# Designing a nanobody against a DUF2116 family protein

The target is a DUF2116 family Zn-ribbon domain-containing protein from Bacteroidota, possibly one domain of it.

Target sequence: MDRKCPECGDVIHGREDKIFCSDQCRFQRHNRNKRRSEKTILDINKILRKNRRILQNLNPIGLTAVRREILTRQGFDFNFFTHQYVTQKGNYYYFCYEYGYAYAEKEKINVVTWQEYMNQQLVRYQITIDDPETNRP

Starting nanobody, numbered sequentially like the target: QVQLVESGGGLVQPGGSLRLSCVDSRSIISDYFNNWYRQAPGKERELVAALLIDGSTKYADSVKGRFTISRDNAKNTVYLQMRDLKPEDTAVYYCNLPSLDDIGNSPWGQGTQVTVSS

Folding the sequences together gives this model.
């Protein structure tokens, strides 16, 4: 009974411990599996990058408030953010990398650029987020 | 009760300079975002300059290179140094000192008039 290559389905010739018909098929299987395992990461990153761009464009001065509908109309997804910052009064800001948002009254959303002092809440992760305006040479 | 007081406005010739001041008796200005806005007759209020809590600054394109925002924490005062003033800079100037917890809800003062006229 002929052994079949798991990638292309061709008959395998040679040693009994040979799994793929060729090195090309072995590399293609490896690369396909790697792409499949990373698809979720890439898909979520697309959502996060879109959210980040929307927040960046709404907030050229580093701090603003906008109506929630402006975000919704641009396709902003409130389910996806990278991390949180909690103010001294206990209010939560949700960040898509260096741009963040918070829920406010009357269907408004506060939009903020990451400030260097906020890195105090990231010390245990050994992560530093830079203010995009101060770190551009 | 919020007490924002802008001052330092006046009548100045084109090319002249003015320094505006903003004092908020209720707050330590270093804990707040420090913004200057202006409103010309018949126009919407527009941002002129912002000093973020971390000390970074932003300016409207129309004033970049001519205006400088700063603060003096010892005097609890925010400044807007205006140089090379032009007729289009004529407006009422307002400061606004929001925090992360009151963005968009921070009260406005009465402002200070700047008039640039030959």

All structures and binding changes here are computed predictions, not measurements.

## CDR2

Problem: The binder's D54 packs on the target's Q115, hydrogen-bonds to it through the backbone, and lies near the target's like-charged D131. Is predicted binding impaired by D54Q?

Solution: No, it is about the same. Q54 only grazes the target's E116. Relief from repulsion may offset the lost contacts. The starting design remains the reference, the best so far.

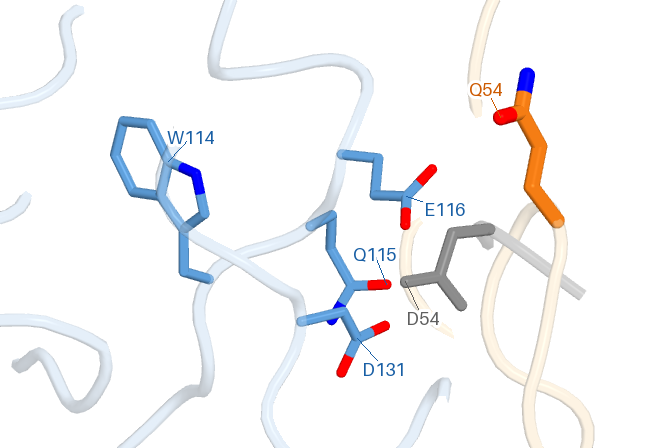
D54Q near target W114, Q115, E116 and D131, with the old side chain gray, the new one orange and target residues blue. Only one of the repeated predictions is pictured each time, with dashes for its possible hydrogen bonds; the description keeps to bonds found in a majority of the models.

Problem: The binder's A50 just brushes the target's I61. How does predicted binding shift, if at all, with A50I?

Solution: It hardly shifts. Isoleucine makes no better contact with I61, so its bulk seems to buy nothing, and the binder's S56 loses a hydrogen bond to the target's D131. A50 stays.

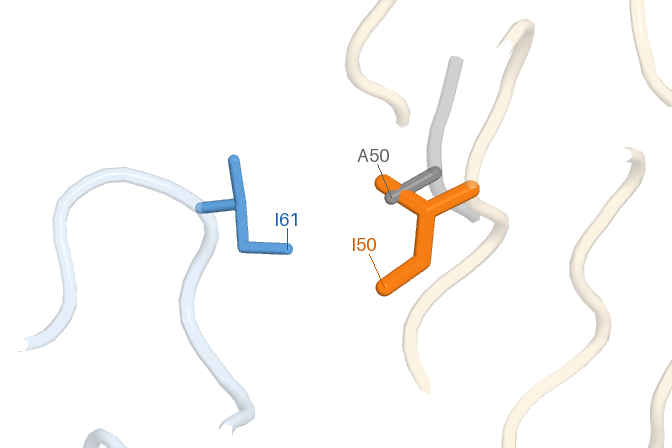
A50I beside target I61.

## The middle of CDR3, with CDR1 and CDR2

Problem: The binder's D101 hydrogen-bonds to the target's T87 and N91 and packs against T87 and K89. In which direction does D101I push predicted binding?

Solution: Sharply downward. No reliable bound arrangement emerges, probably because a hydrocarbon side chain cannot accept those hydrogen bonds. The reference stands.

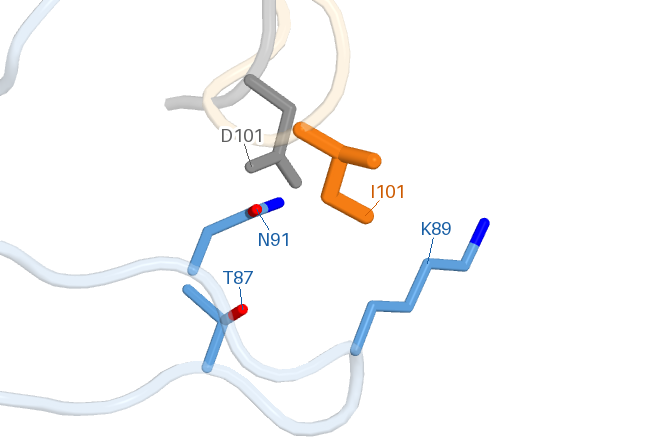
D101I with target T87, K89 and N91.

Problem: The binder's F33 rests on target L63 and Q115, and its S56 bonds to target D131. Its L100 nestles against target Y85, T87, Y93, V112 and M118, with a backbone hydrogen bond to Y93. Is predicted binding impaired by combining F33L, S56F and L100D?

Solution: Yes, severely, and the variant is dropped. Its placement is uncertain. Putting a charge into the largely hydrophobic pocket around position 100 is a plausible cause, but the three mutations cannot be separated.

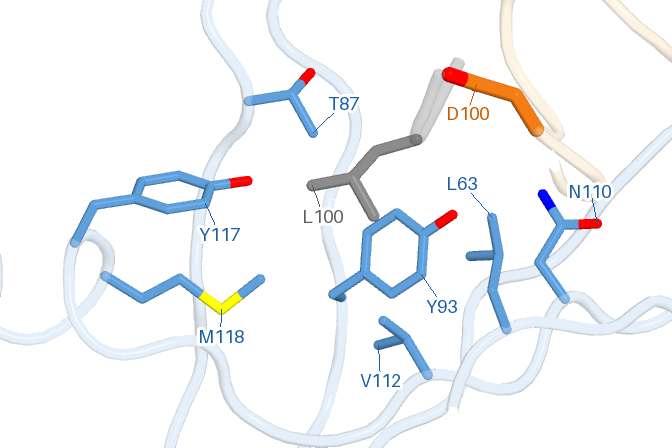
L100D, laid onto the earlier design's pose, with target L63, T87, Y93, N110, V112, Y117 and M118.

Problem: Return to the binder's D101, bonded to target T87 and N91. How does predicted binding shift with D101L?

Solution: It falls steeply, with no dependable pose, so D101 stays. Two differently branched hydrophobic residues fare alike, suggesting that this site needs polar groups.

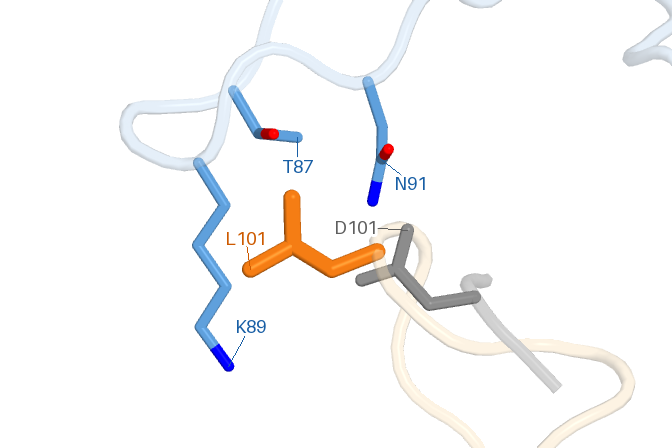
D101L with target T87, K89 and N91.

Problem: The binder's L100 sits in the pocket lined by target Y85, T87, Y93, V112 and M118. Which way does L100W push predicted binding?

Solution: Far downward, and the reference holds. The complex is too uncertain to read contacts from. Tryptophan is hydrophobic, but its rigid double ring may be too large.

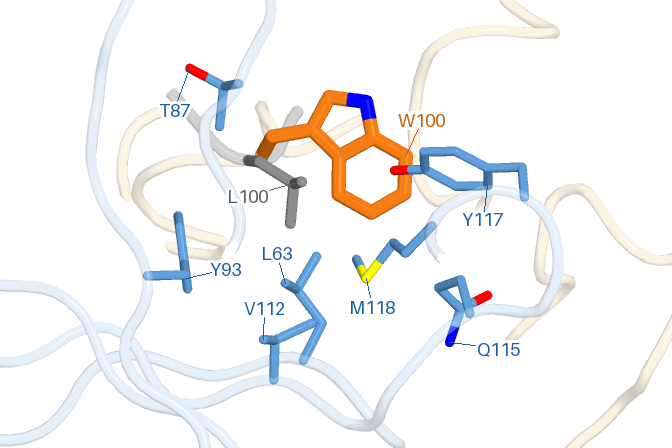
L100W, laid onto the earlier design's pose, with target L63, T87, Y93, V112, Q115, Y117 and M118.

Problem: Consider the same leucine, packed against the target's Y93 and its neighbors. Is predicted binding impaired by L100H?

Solution: Yes, though less than by tryptophan. Again no pose is trustworthy. A flat, polar ring probably suits this pocket less than an aliphatic chain does. L100 stays.

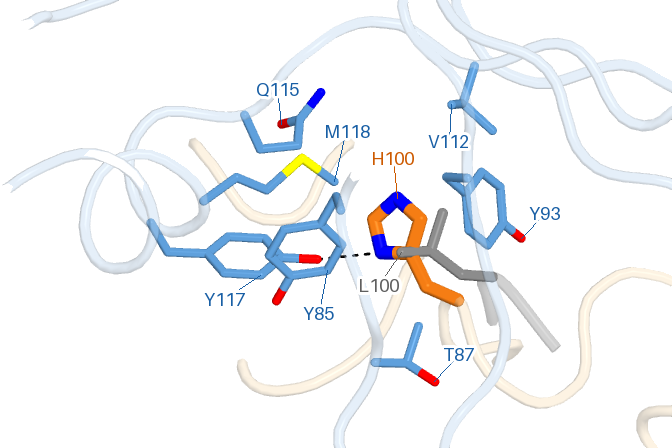
L100H with target Y85, T87, Y93, V112, Q115, Y117 and M118.

Problem: The binder's D54 meets target Q115, its P98 lies on target L63, and its L100 occupies the pocket. What happens to predicted binding with D54N, P98A and L100R together?

Solution: It drops heavily, leaving no convincing complex, and none is kept. Arginine's length and charge may be unwelcome in the pocket, and losing proline may loosen CDR3, but no single mutation can be blamed.

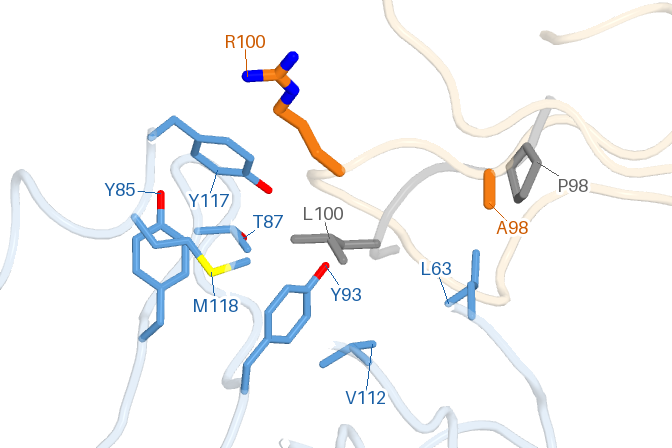
L100R and P98A with target L63, Y85, T87, Y93, V112, Y117 and M118.

Problem: The binder's F33 covers target L63 and Q115, while its D101 bonds to target T87 and N91. In which direction do F33I and D101E push predicted binding?

Solution: Downward, with the binder's position unresolved, so the reference is unchanged. Glutamate keeps the charge but may overreach aspartate's partners. The lost aromatic ring could equally be responsible.

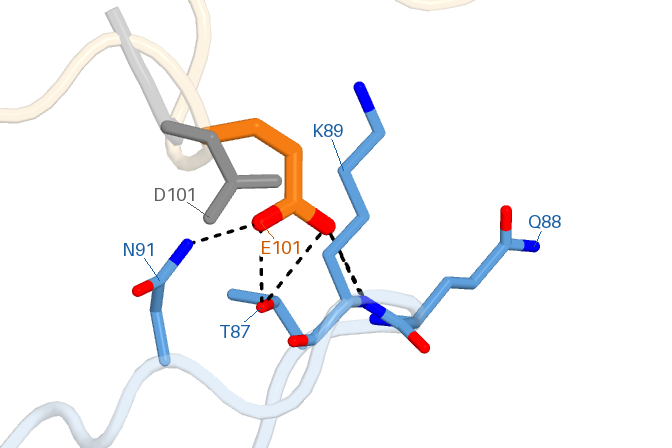
D101E with target T87, Q88, K89 and N91.

## The far end of CDR3 and the wider interface

Problem: The binder's G104 makes no lasting contact with the target. Is predicted binding impaired by G104E?

Solution: Not at all; it is enhanced. E104 packs against the target's A65 and forms a salt bridge with its K108. The gain likely comes from pairing with a nearby positive charge at a previously idle position. This variant becomes the reference.

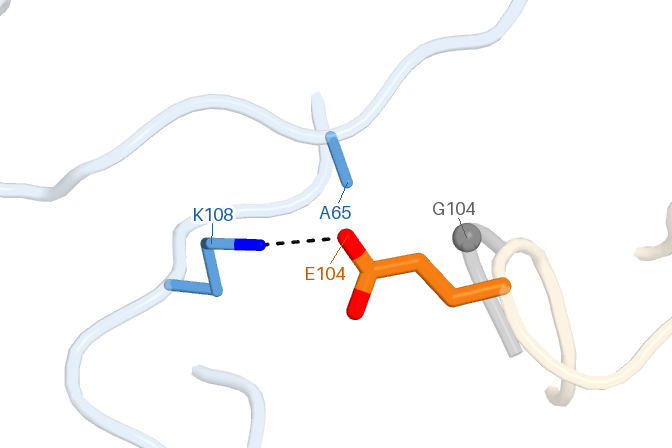
G104E with target A65 and K108.

Problem: The binder's S56 bonds to target D131, and its L100 touches target Y85, T87, Y93, V112 and M118. How does predicted binding shift with S56N and L100V?

Solution: It shifts upward. N56 hydrogen-bonds to the backbone of target E133 and packs against E133 and T134. V100 retains only target T87 and Y93, including the backbone bond, so filling the whole pocket appears unnecessary. Asparagine's longer reach may help, though either mutation could supply the gain. Both enter the reference.

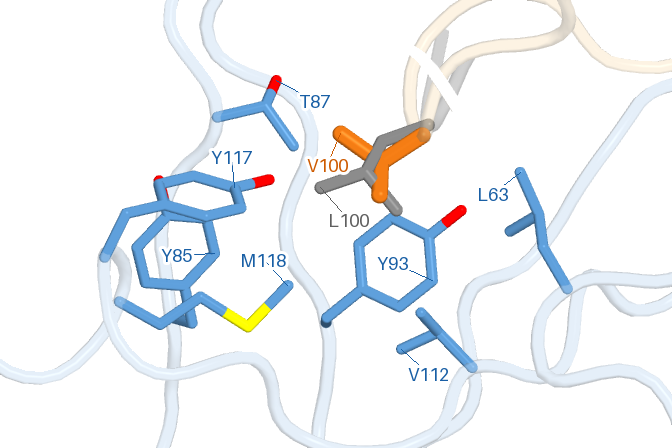
L100V with target L63, Y85, T87, Y93, V112, Y117 and M118.

Problem: The binder's F33 now rests on target G62, L63 and Q115. Its K58 touches target I61 and forms a salt bridge with E133, while its E104 pairs with target K108 and touches A65. Which way do F33I, K58M and E104M push predicted binding?

Solution: Steeply downward, without a credible pose. Removing two salt bridges and an aromatic ring at once probably costs too much, though their shares are unknown. The reference stands.

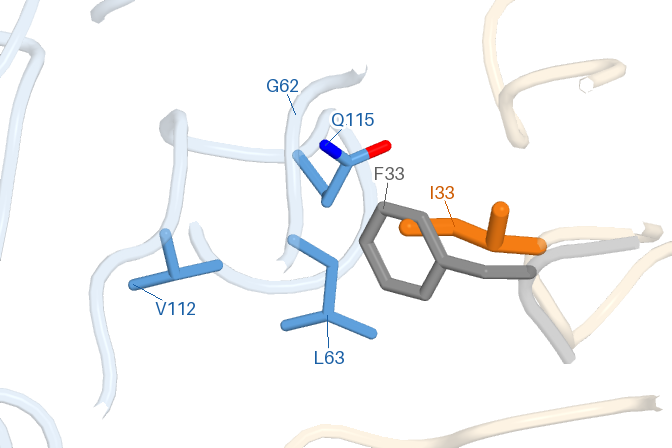
F33I with target G62, L63, V112 and Q115.

Problem: The binder's L52 lies against target G62 and E133, its K58 against target I61 and E133, and its I103 against target L63, T64, A65 and N110. Is predicted binding impaired by L52T, K58N and I103V?

Solution: No, it improves, and all three join the reference. T52 only skims target I61, G62 and Q115. N58 keeps I61 but gives up the salt bridge, and V103 keeps all four partners. These contacts do not explain the gain; perhaps smaller side chains let the surfaces settle together.

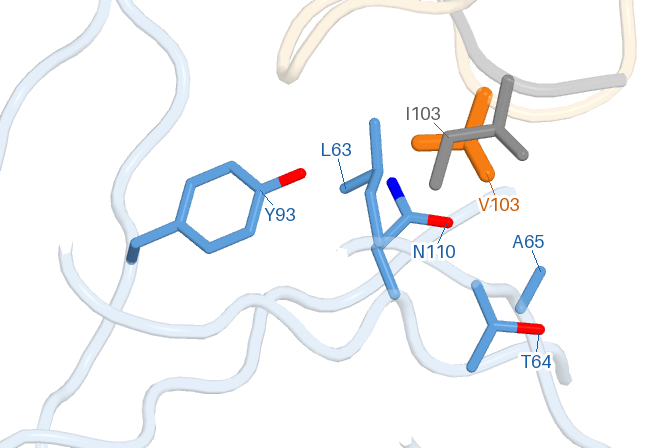
I103V with target L63, T64, A65, Y93 and N110.

## The CDR3 stem and the polar contacts

Problem: The binder's P98 packs against the target's L63. How does predicted binding shift with P98Y?

Solution: It shifts far downward. Y98 scarcely reaches L63, and the binder's V103 loses target A65. Exchanging a compact, backbone-restraining proline for a large aromatic residue likely reshapes the loop. P98 stays.

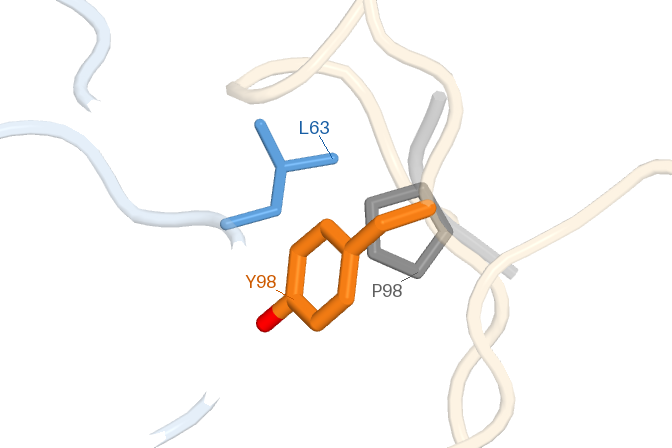
P98Y beside target L63.

Problem: The binder's V100 holds target T87 and Y93. Its D101 bonds to target T87, N91 and now the backbone of K89. In which direction do V100L and D101Q push predicted binding?

Solution: Downward, so neither is kept. L100 adds contacts with target L63, Y85 and M118, but Q101 retains only the T87 hydrogen bond. Extra packing seems not to repay the lost bonds and charge, although neither mutation is tested alone.

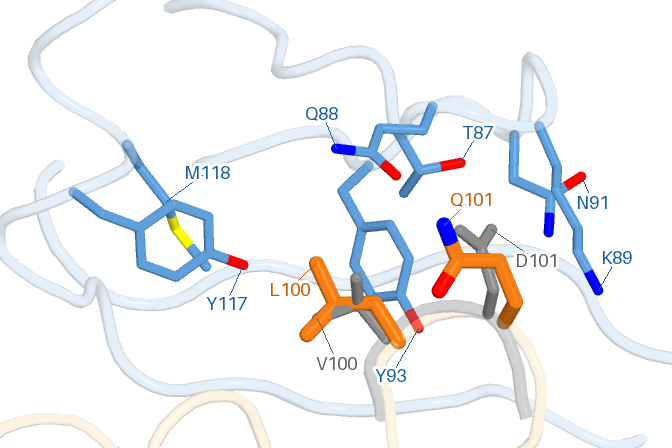
V100L and D101Q with target T87, Q88, K89, N91, Y93, Y117 and M118.

Problem: The binder's F33 covers target G62, L63 and Q115. Its D54 bonds to target Q115 and the E116 backbone, close to the like charges of E116 and D131. Its D101 bonds to target T87, K89 and N91. Is predicted binding impaired by F33Q, D54E and D101G?

Solution: Yes, greatly, and no pose can be trusted. Glycine removes the side-chain bonds at 101, a likely cost, but the other mutations may contribute. The reference holds.

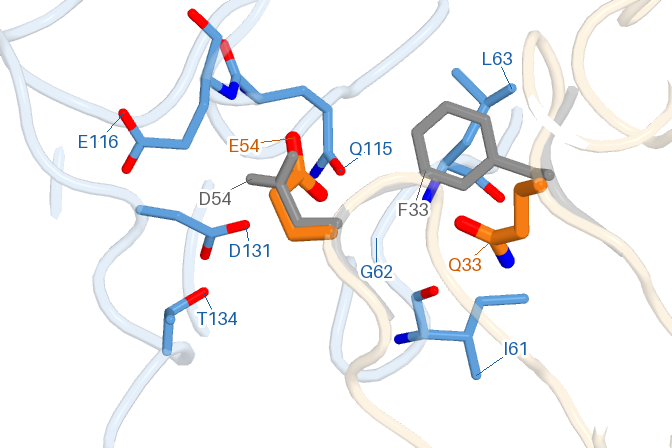
D54E and F33Q, laid onto the earlier design's pose, with target I61, G62, L63, Q115, E116, D131 and T134.

## What this target wants

The best design carries L52T, S56N, K58N, L100V, I103V and G104E. Its interface is confidently modelled, and its predicted binding is far better than the starting design's.

Final sequence: QVQLVESGGGLVQPGGSLRLSCVDSRSIISDYFNNWYRQAPGKERELVAALTIDGNTNYADSVKGRFTISRDNAKNTVYLQMRDLKPEDTAVYYCNLPSVDDVENSPWGQGTQVTVSS

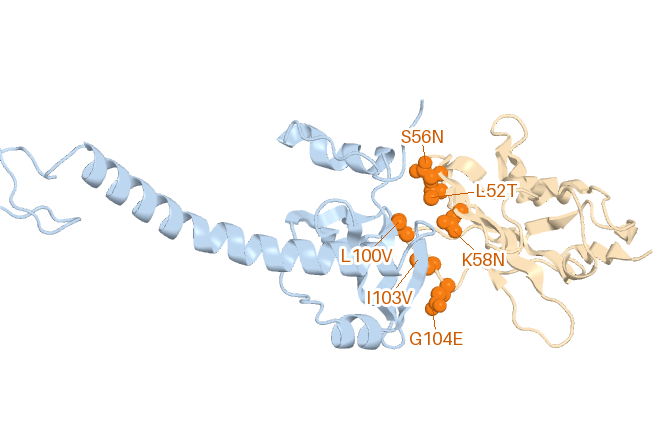
The final complex, with the target pale blue, the binder pale orange and side chains that differ from the start as orange spheres.

In the binder's CDR3, the predictions favor aspartate at 101, bonding to target T87, K89 and N91; every variant replacing it fares worse. They favor a modest aliphatic residue at 100 against target Y93, proline at 98 and valine at 103 on target L63, and glutamate at 104 facing target K108.

Elsewhere they favor keeping the binder's F33 over target L63 and Q115, although it is only ever changed alongside other residues. In CDR2, the compact polar T52, N56 and N58 belong to the favored combinations, with N56 finally bonding to target D131 and T134. Binder positions 50 and 54 tolerate isoleucine and glutamine, respectively, without gain.

The predictions argue against hydrophobic residues at 101, tyrosine at 98, and rings or, less certainly, charges at 100.